Editing a minibinder against a lytic transglycosylase domain-containing protein

The target is a lytic transglycosylase domain-containing protein from Ancylobacter.

Target sequence: MIASTVALGANCASANSNNLKSREIDAPSSREQLAKIVDREAKTNGVPVALARAVVRIESNWKTHLTGRAGEVGLMQIKHQTARGQGYGGTRAALYDPETNIKWGMRYLAGAYRLAGGDTCGTVMRYQGGHGARRMSATARTYCSKARTLMASN

Starting binder sequence: DEEEEELKQNIFSLLGSVVASPEAMRFVTRELARRNPRDARKFAAFVRAADRGLPSALEELRSFSPEARERLLSLLREAKRRYRARRQQ

In silico complex, binder last:
Amino acid sequence: MIASTVALGANCASANSNNLKSREIDAPSSREQLAKIVDREAKTNGVPVALARAVVRIESNWKTHLTGRAGEVGLMQIKHQTARGQGYGGTRAALYDPETNIKWGMRYLAGAYRLAGGDTCGTVMRYQGGHGARRMSATARTYCSKARTLMASN
Amino acid sequence: DEEEEELKQNIFSLLGSVVASPEAMRFVTRELARRNPRDARKFAAFVRAADRGLPSALEELRSFSPEARERLLSLLREAKRRYRARRQQ
Repeated sequence: MIASTVALGANCASANSNNLKSREIDAPSSREQLAKIVDREAKTNGVPVALARAVVRIESNWKTHLTGRAGEVGLMQIKHQTARGQGYGGTRAALYDPETNIKWGMRYLAGAYRLAGGDTCGTVMRYQGGHGARRMSATARTYCSKARTLMASN
Repeated sequence: DEEEEELKQNIFSLLGSVVASPEAMRFVTRELARRNPRDARKFAAFVRAADRGLPSALEELRSFSPEARERLLSLLREAKRRYRARRQQ
């Protein structure tokens, strides 16, 4: 019963004050908050946490606003088409939301992980090149090397 | 710099959080337009670019003055709080 409800826009001046500080209160973009979401979704989908974190680091370096040249969105650089293939019913713009992005990106990563029999390089090759990828391109080899290095640091 | 990067991240994340709520989107648009109708048009362009997956969405955001970007951030935060809480029933 804190009079914080007084700040819920009852007064224009109070609302403006609260708006100026909103950036700090609900900032789900902090590295720590984002990592907690990644860890939770990785566990839910049966993906090793270290692998999931490595993929996020490689795909976006934890930047939620990133848009790839082929329309990849946000933390996990997921395409809207790929998310829809996993059952996503929302818009592309909604994928900038960290919870949404990680949920649908992780489902795709989990599929790659299962198809690769749990192998790190096979997983990231299929994440980067599509679940049907069978050959380690130079790009996939670089991705795998980075992922292994990041995972070993943990 | 770090503050500008954080502002951009927060705006995109918050847009993602509220874009599915027509009520929240109307609130942000109306409040922008009350101050400067051009900002409401820039916001619409930004949303279209983001929804089409265009790398230019960041460039649309840069077309706002720094003051307008801060106001957009504040409005998106308020929209998330106001309409998320009411719709969670």

All structures and outcomes here are computed predictions, not measurements.

1. The first step applies S13->N + R77->H + E78->H to the starting binder, which serves as the template, the best design so far. Binder S13, in helix 1, hydrogen-bonds to target T64 and rests against target P98. In helix 5, R77 grazes target D26 and E78 has no lasting contact. Predicted affinity falls sharply, and the edits are dropped. The variant cannot be placed reliably on the target. A larger side chain at 13 may crowd the interface, but the edits cannot be judged separately.

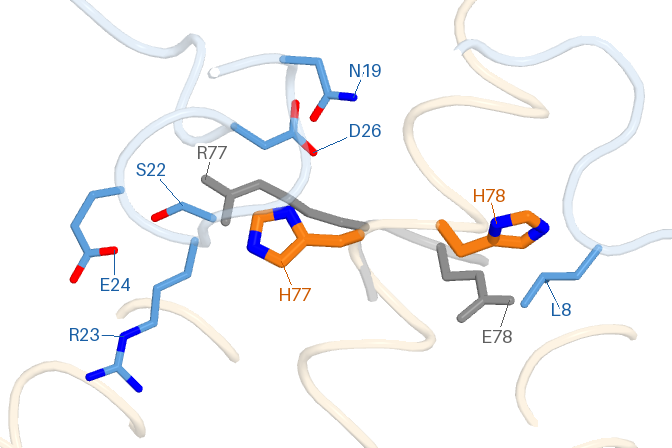
R77->H + E78->H near target S22, R23, E24 and D26, with old side chains gray, new ones orange and target residues blue. Throughout, dashed lines are the polar contacts of just the one model drawn; some don't hold up in repeat predictions, and the text doesn't count them.

2. L54->D replaces a binder loop leucine that only brushes target T67. The edit is predicted to stabilize the complex and enters the template. Aspartate touches T67 just as lightly, but neighboring binder P55 now rests on that threonine. The benefit may come from how the loop settles, or from putting a polar group where leucine had little to bury against.

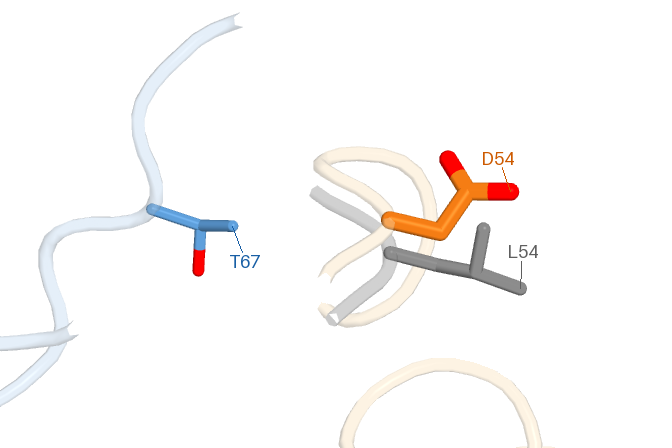
L54->D beside target T67.

3. Q9->N shortens a helix 1 residue that lies against target H65 and makes hydrogen bonds with target T64. This variant is predicted to bind more tightly and becomes the template. Binder N9 keeps the T64 bonds, adds others to the T64 side chain and H65 backbone, and contacts target K63, although binder R77 loses a salt bridge to target D26. The shorter amide probably matches the distance to this target loop better.

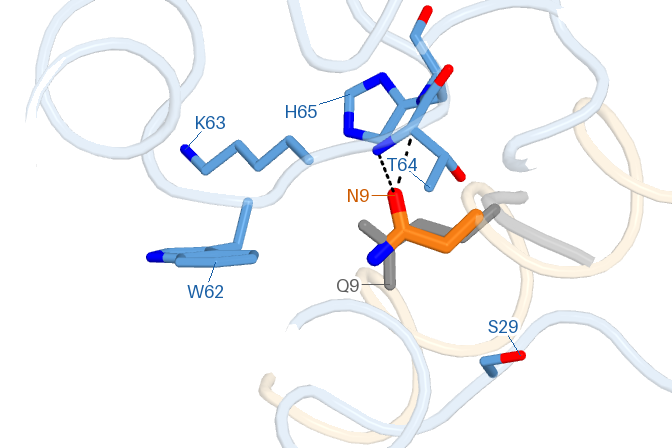
Q9->N with target S29, W62, K63, T64 and H65.

4. S17->A removes the binder hydroxyl that hydrogen-bonds to target D97. Predicted affinity is about the same, and the template keeps serine. Alanine makes only glancing contact with D97. The hydrogen bond seems to be worth little, or its loss may be offset by alanine's preference for helices.

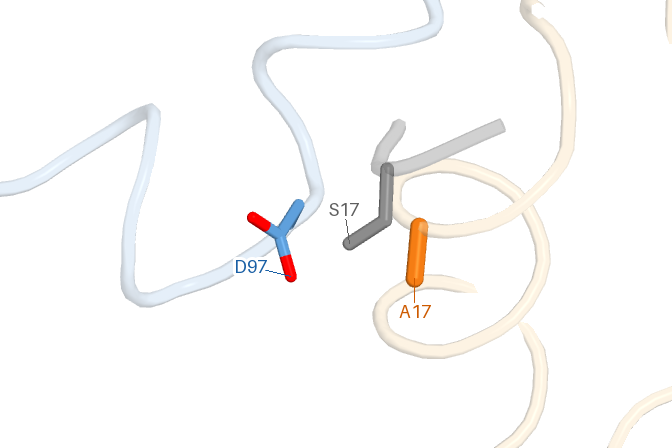
S17->A beside target D97.

5. F12->Y adds a hydroxyl to the helix 1 ring that sits against target H65 and Y96. The modelled interaction hardly changes, so the edit is not adopted in this step. Tyrosine keeps both partners, while binder R52 loses a backbone hydrogen bond to target R92. The aromatic ring common to both residues probably does the work.

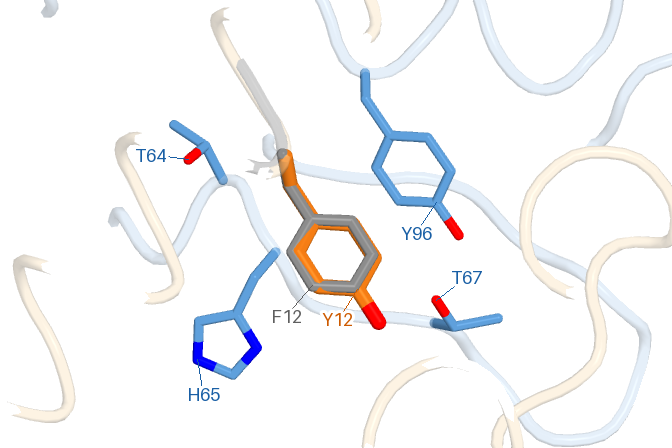
F12->Y with target T64, H65, T67 and Y96.

6. This step combines N10->E + V19->M + R52->Y. Binder N10 contacts target P28, loop residue V19 covers target A93 and A94, and the backbone of R52, in helix 3, bonds to target R92. The combination is predicted to destabilize the complex severely and is discarded. E10 has no steady partner, Y52 only skims R92, and binder P55 leaves target T67, though M19 extends its contacts to target T91. The losses plausibly outweigh that gain, but no single edit can be blamed.

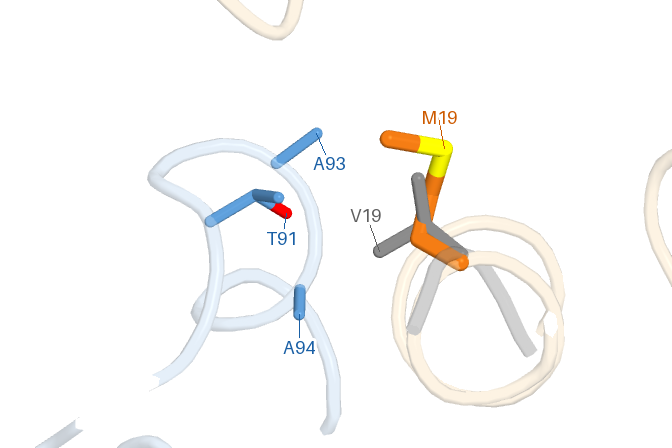
V19->M with target T91, A93 and A94, the old binder overlaid on the new pose.

7. D51->E lengthens a helix 3 residue that leans on target A93, hydrogen-bonds to that residue's backbone, and bonds through its own backbone to target R92. Predicted binding stays roughly level, and the template retains aspartate. Glutamate preserves the packing and the R92 bond but loses the bond to A93, which suggests that this bond is dispensable.

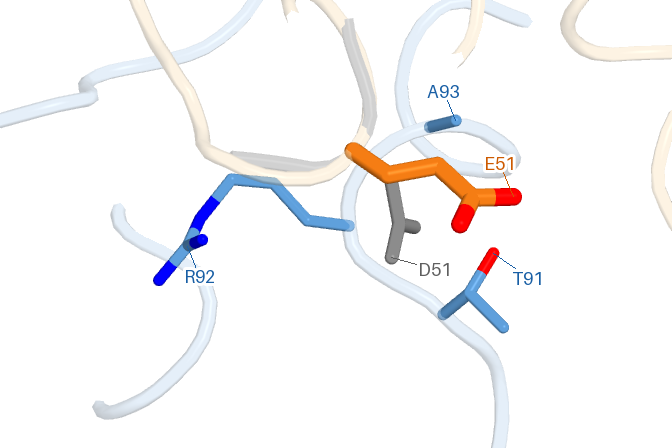
D51->E with target T91, R92 and A93.

8. Next comes N9->F + D51->Q + R84->P. Binder N9 engages target K63, T64 and H65, binder D51 engages target R92 and A93, and binder R84 has no persistent contact. The modelled interaction gets much weaker, leaving the template as it is. No dependable binding arrangement emerges. Phenylalanine cannot reproduce asparagine's side-chain hydrogen bonds, which makes it a likely contributor, though the other edits may share the cost.

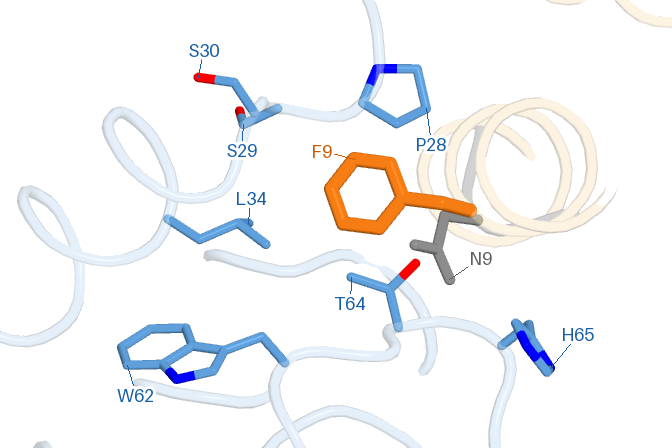
N9->F overlaid on the template's pose, near target P28, S29, W62, T64 and H65.

9. F12->D puts a small acid in place of the binder ring lying against target H65 and Y96. Predicted affinity falls steeply, and the edit is rejected. The binder's position on the target becomes uncertain. Aspartate probably offers too little surface to span the two target rings, and its charge would be costly to bury there.

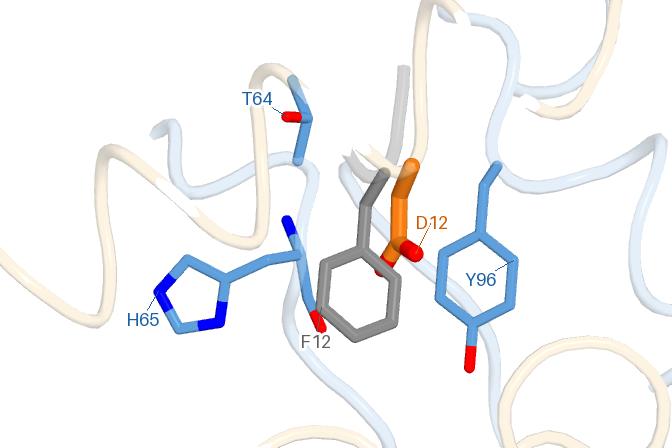
F12->D overlaid on the template's pose, with target T64, H65 and Y96.

10. K8->E + F12->Y + S13->A all fall in helix 1. Binder K8 contacts target H65, F12 contacts target H65 and Y96, and S13 sits against target P28 and P98 while bonding to target T64. Predicted affinity rises, and all three edits join the template. E8 is only marginally in contact with H65, Y12 keeps both rings, and A13 keeps both prolines without the hydrogen bond. Elsewhere, binder N9 gains packing with target H65, binder N10 bonds to the backbone of target S29, and binder K80 reaches target I25. Since F12->Y alone is neutral in step 5, the gain likely involves the other edits or the combination. Alanine may suit the nonpolar prolines, but its effect is not isolated.

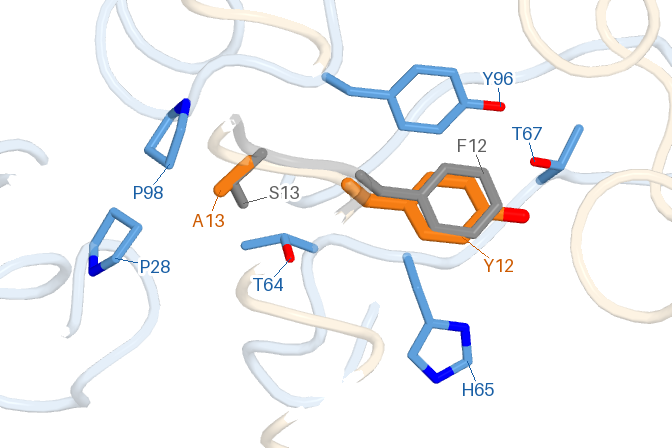
S13->A + F12->Y with target P28, T64, H65, T67, Y96 and P98.

11. The edits here are L58->R + R77->K + R86->P. Binder L58, in helix 4, grazes target H65, and binder R86 has no regular partner. Binder R77 lies along target I25 and D26, forming a salt bridge with D26 and a hydrogen bond to its backbone. The complex is predicted to be about as stable as before, and the template stands. R58 sits more fully against H65, while K77 keeps the packing but neither polar link. Binder N9 loses its packing with H65, and binder R52 its bond to target R92. Gains and losses may cancel, or each may matter little.

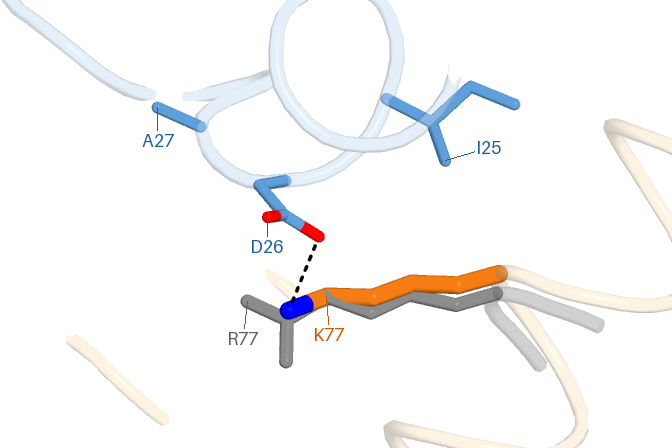
R77->K with target I25, D26 and A27.

12. Y12->I swaps the binder ring beside target H65 and Y96 for a branched aliphatic side chain. The variant is predicted to bind far more weakly, so tyrosine stays. Isoleucine still touches both residues, and binder A50 and L58 gain contacts with Y96 and H65, respectively. However, binder R52 loses its bond to target R92, and binder R77 and R81 come off target I25. Hydrophobicity alone seems insufficient: a broad, flat ring may set how the whole binder sits.

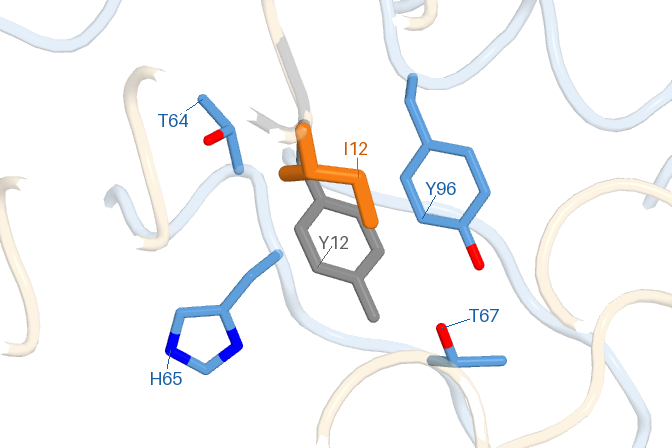
Y12->I with target T64, H65, T67 and Y96.

13. G16->A adds a methyl group where helix 1 passes lightly over target A93, A94, Y96 and D97. The edit is predicted to destabilize the complex greatly and is not kept. Alanine presses against A94, Y96 and D97, and contacts rearrange along the helix. Binder E5 loses its hydrogen bond to target H65, binder N9 trades its target K63 contact and a bond to target T64 for other links to that loop, and binder N10 bonds to target D26. Even a methyl group appears enough to push the helix out of position.

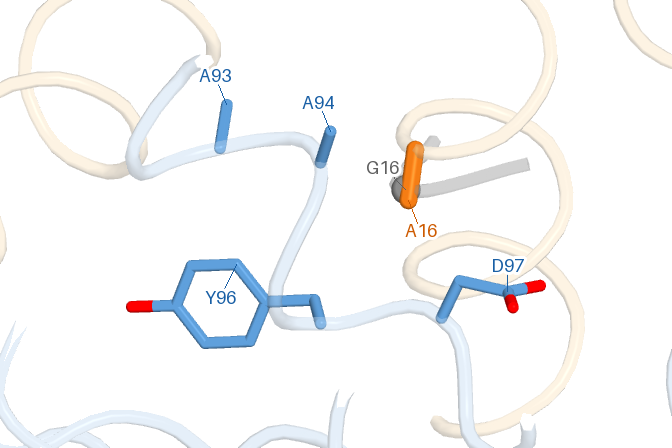
G16->A with target A93, A94, Y96 and D97.

14. N9->S shortens the binder residue that contacts target K63 and H65 and bonds to the target backbone at T64 and H65. The modelled interaction gets weaker, and asparagine remains. Serine bonds to H65 and, through its own backbone, to T64, but no longer to the target backbone. Binder E5 and S17 also lose hydrogen bonds, and binder A13 leaves target P28. Together with step 3, this suggests that asparagine has the best reach, with glutamine too long and serine too short.

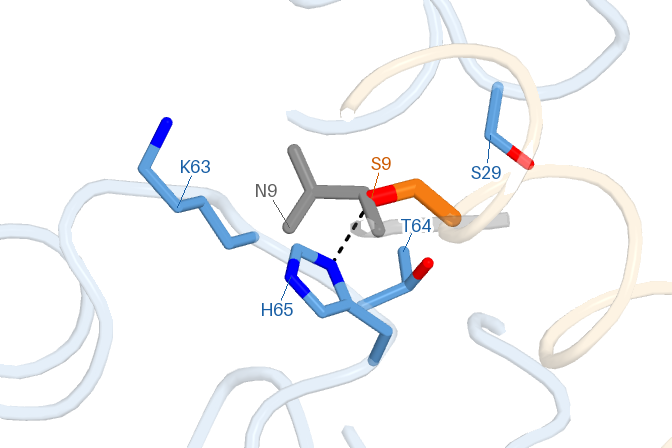
N9->S with target S29, K63, T64 and H65.

15. G53->R places a long, charged side chain at a binder loop position that skirts target T67, G68, G71 and R92. Predicted affinity falls, so the template keeps glycine. Arginine rests on G71, and the backbone of binder A50 gains a bond to R92. These added contacts do not explain the decline. Lost backbone freedom or repulsion from R92 might.

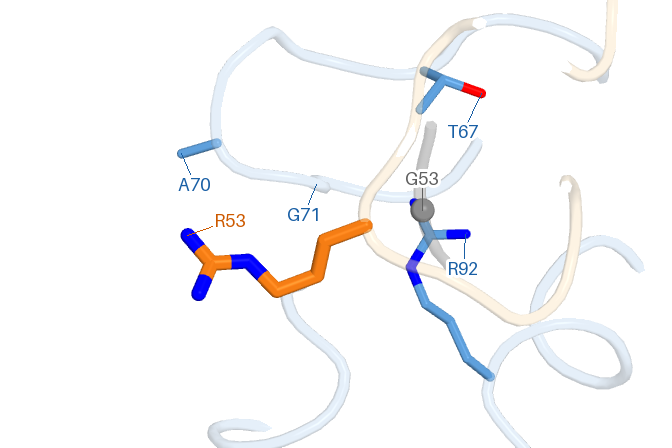
G53->R with target T67, A70, G71 and R92.

16. K80->I replaces the helix 5 lysine that lies against target I25. The design is predicted to bind more weakly, and the edit is set aside. Isoleucine makes no consistent target contact. Binder N9 loses its packing with target H65, and binder N10 loses contact with target P28 and the S29 backbone, although binder L14 picks up target A27. Lysine's long chain probably spans a gap that isoleucine cannot.

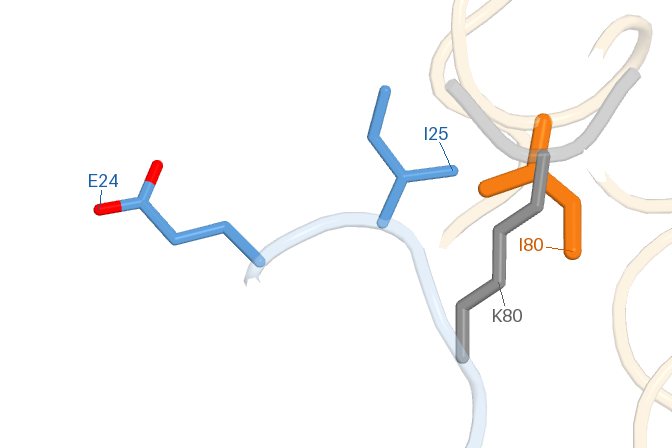
K80->I with target E24 and I25.

The best design overall is the template from step 10, carrying K8->E + Q9->N + F12->Y + S13->A + L54->D. It is predicted to bind far more tightly than the starting binder, with a confidently modelled interface.

Final binder sequence: DEEEEELENNIYALLGSVVASPEAMRFVTRELARRNPRDARKFAAFVRAADRGDPSALEELRSFSPEARERLLSLLREAKRRYRARRQQ

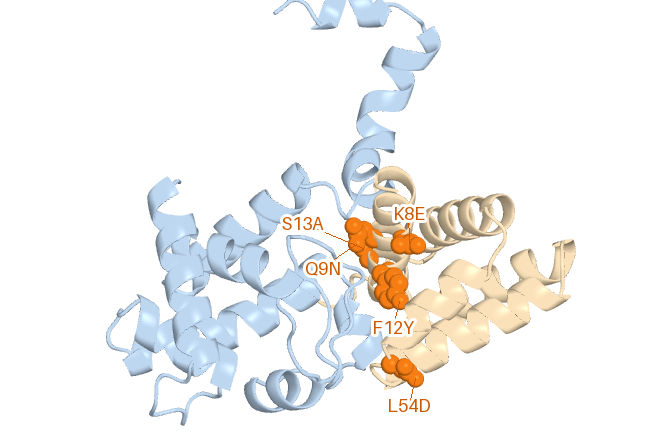
The whole final complex, with the target pale blue, the binder pale orange and side chains that differ from the start as orange spheres.

The predictions favor a binder whose helix 1 fits closely against the target. They prefer an aromatic ring at binder position 12 against target H65 and Y96, asparagine at 9 to bond with the target backbone at T64 and H65, and glycine at 16, where there seems to be no spare room. A small residue at 13 suits target P28 and P98, though that evidence comes only from combined edits.

Around this core, the predictions favor glycine at binder position 53, aspartate over leucine at 54, and a long lysine at 80 to reach target I25. They tolerate serine or alanine at 17 and either acid at 51. They argue against aspartate or isoleucine at 12, serine at 9, and added bulk at either glycine, even when it brings new contacts.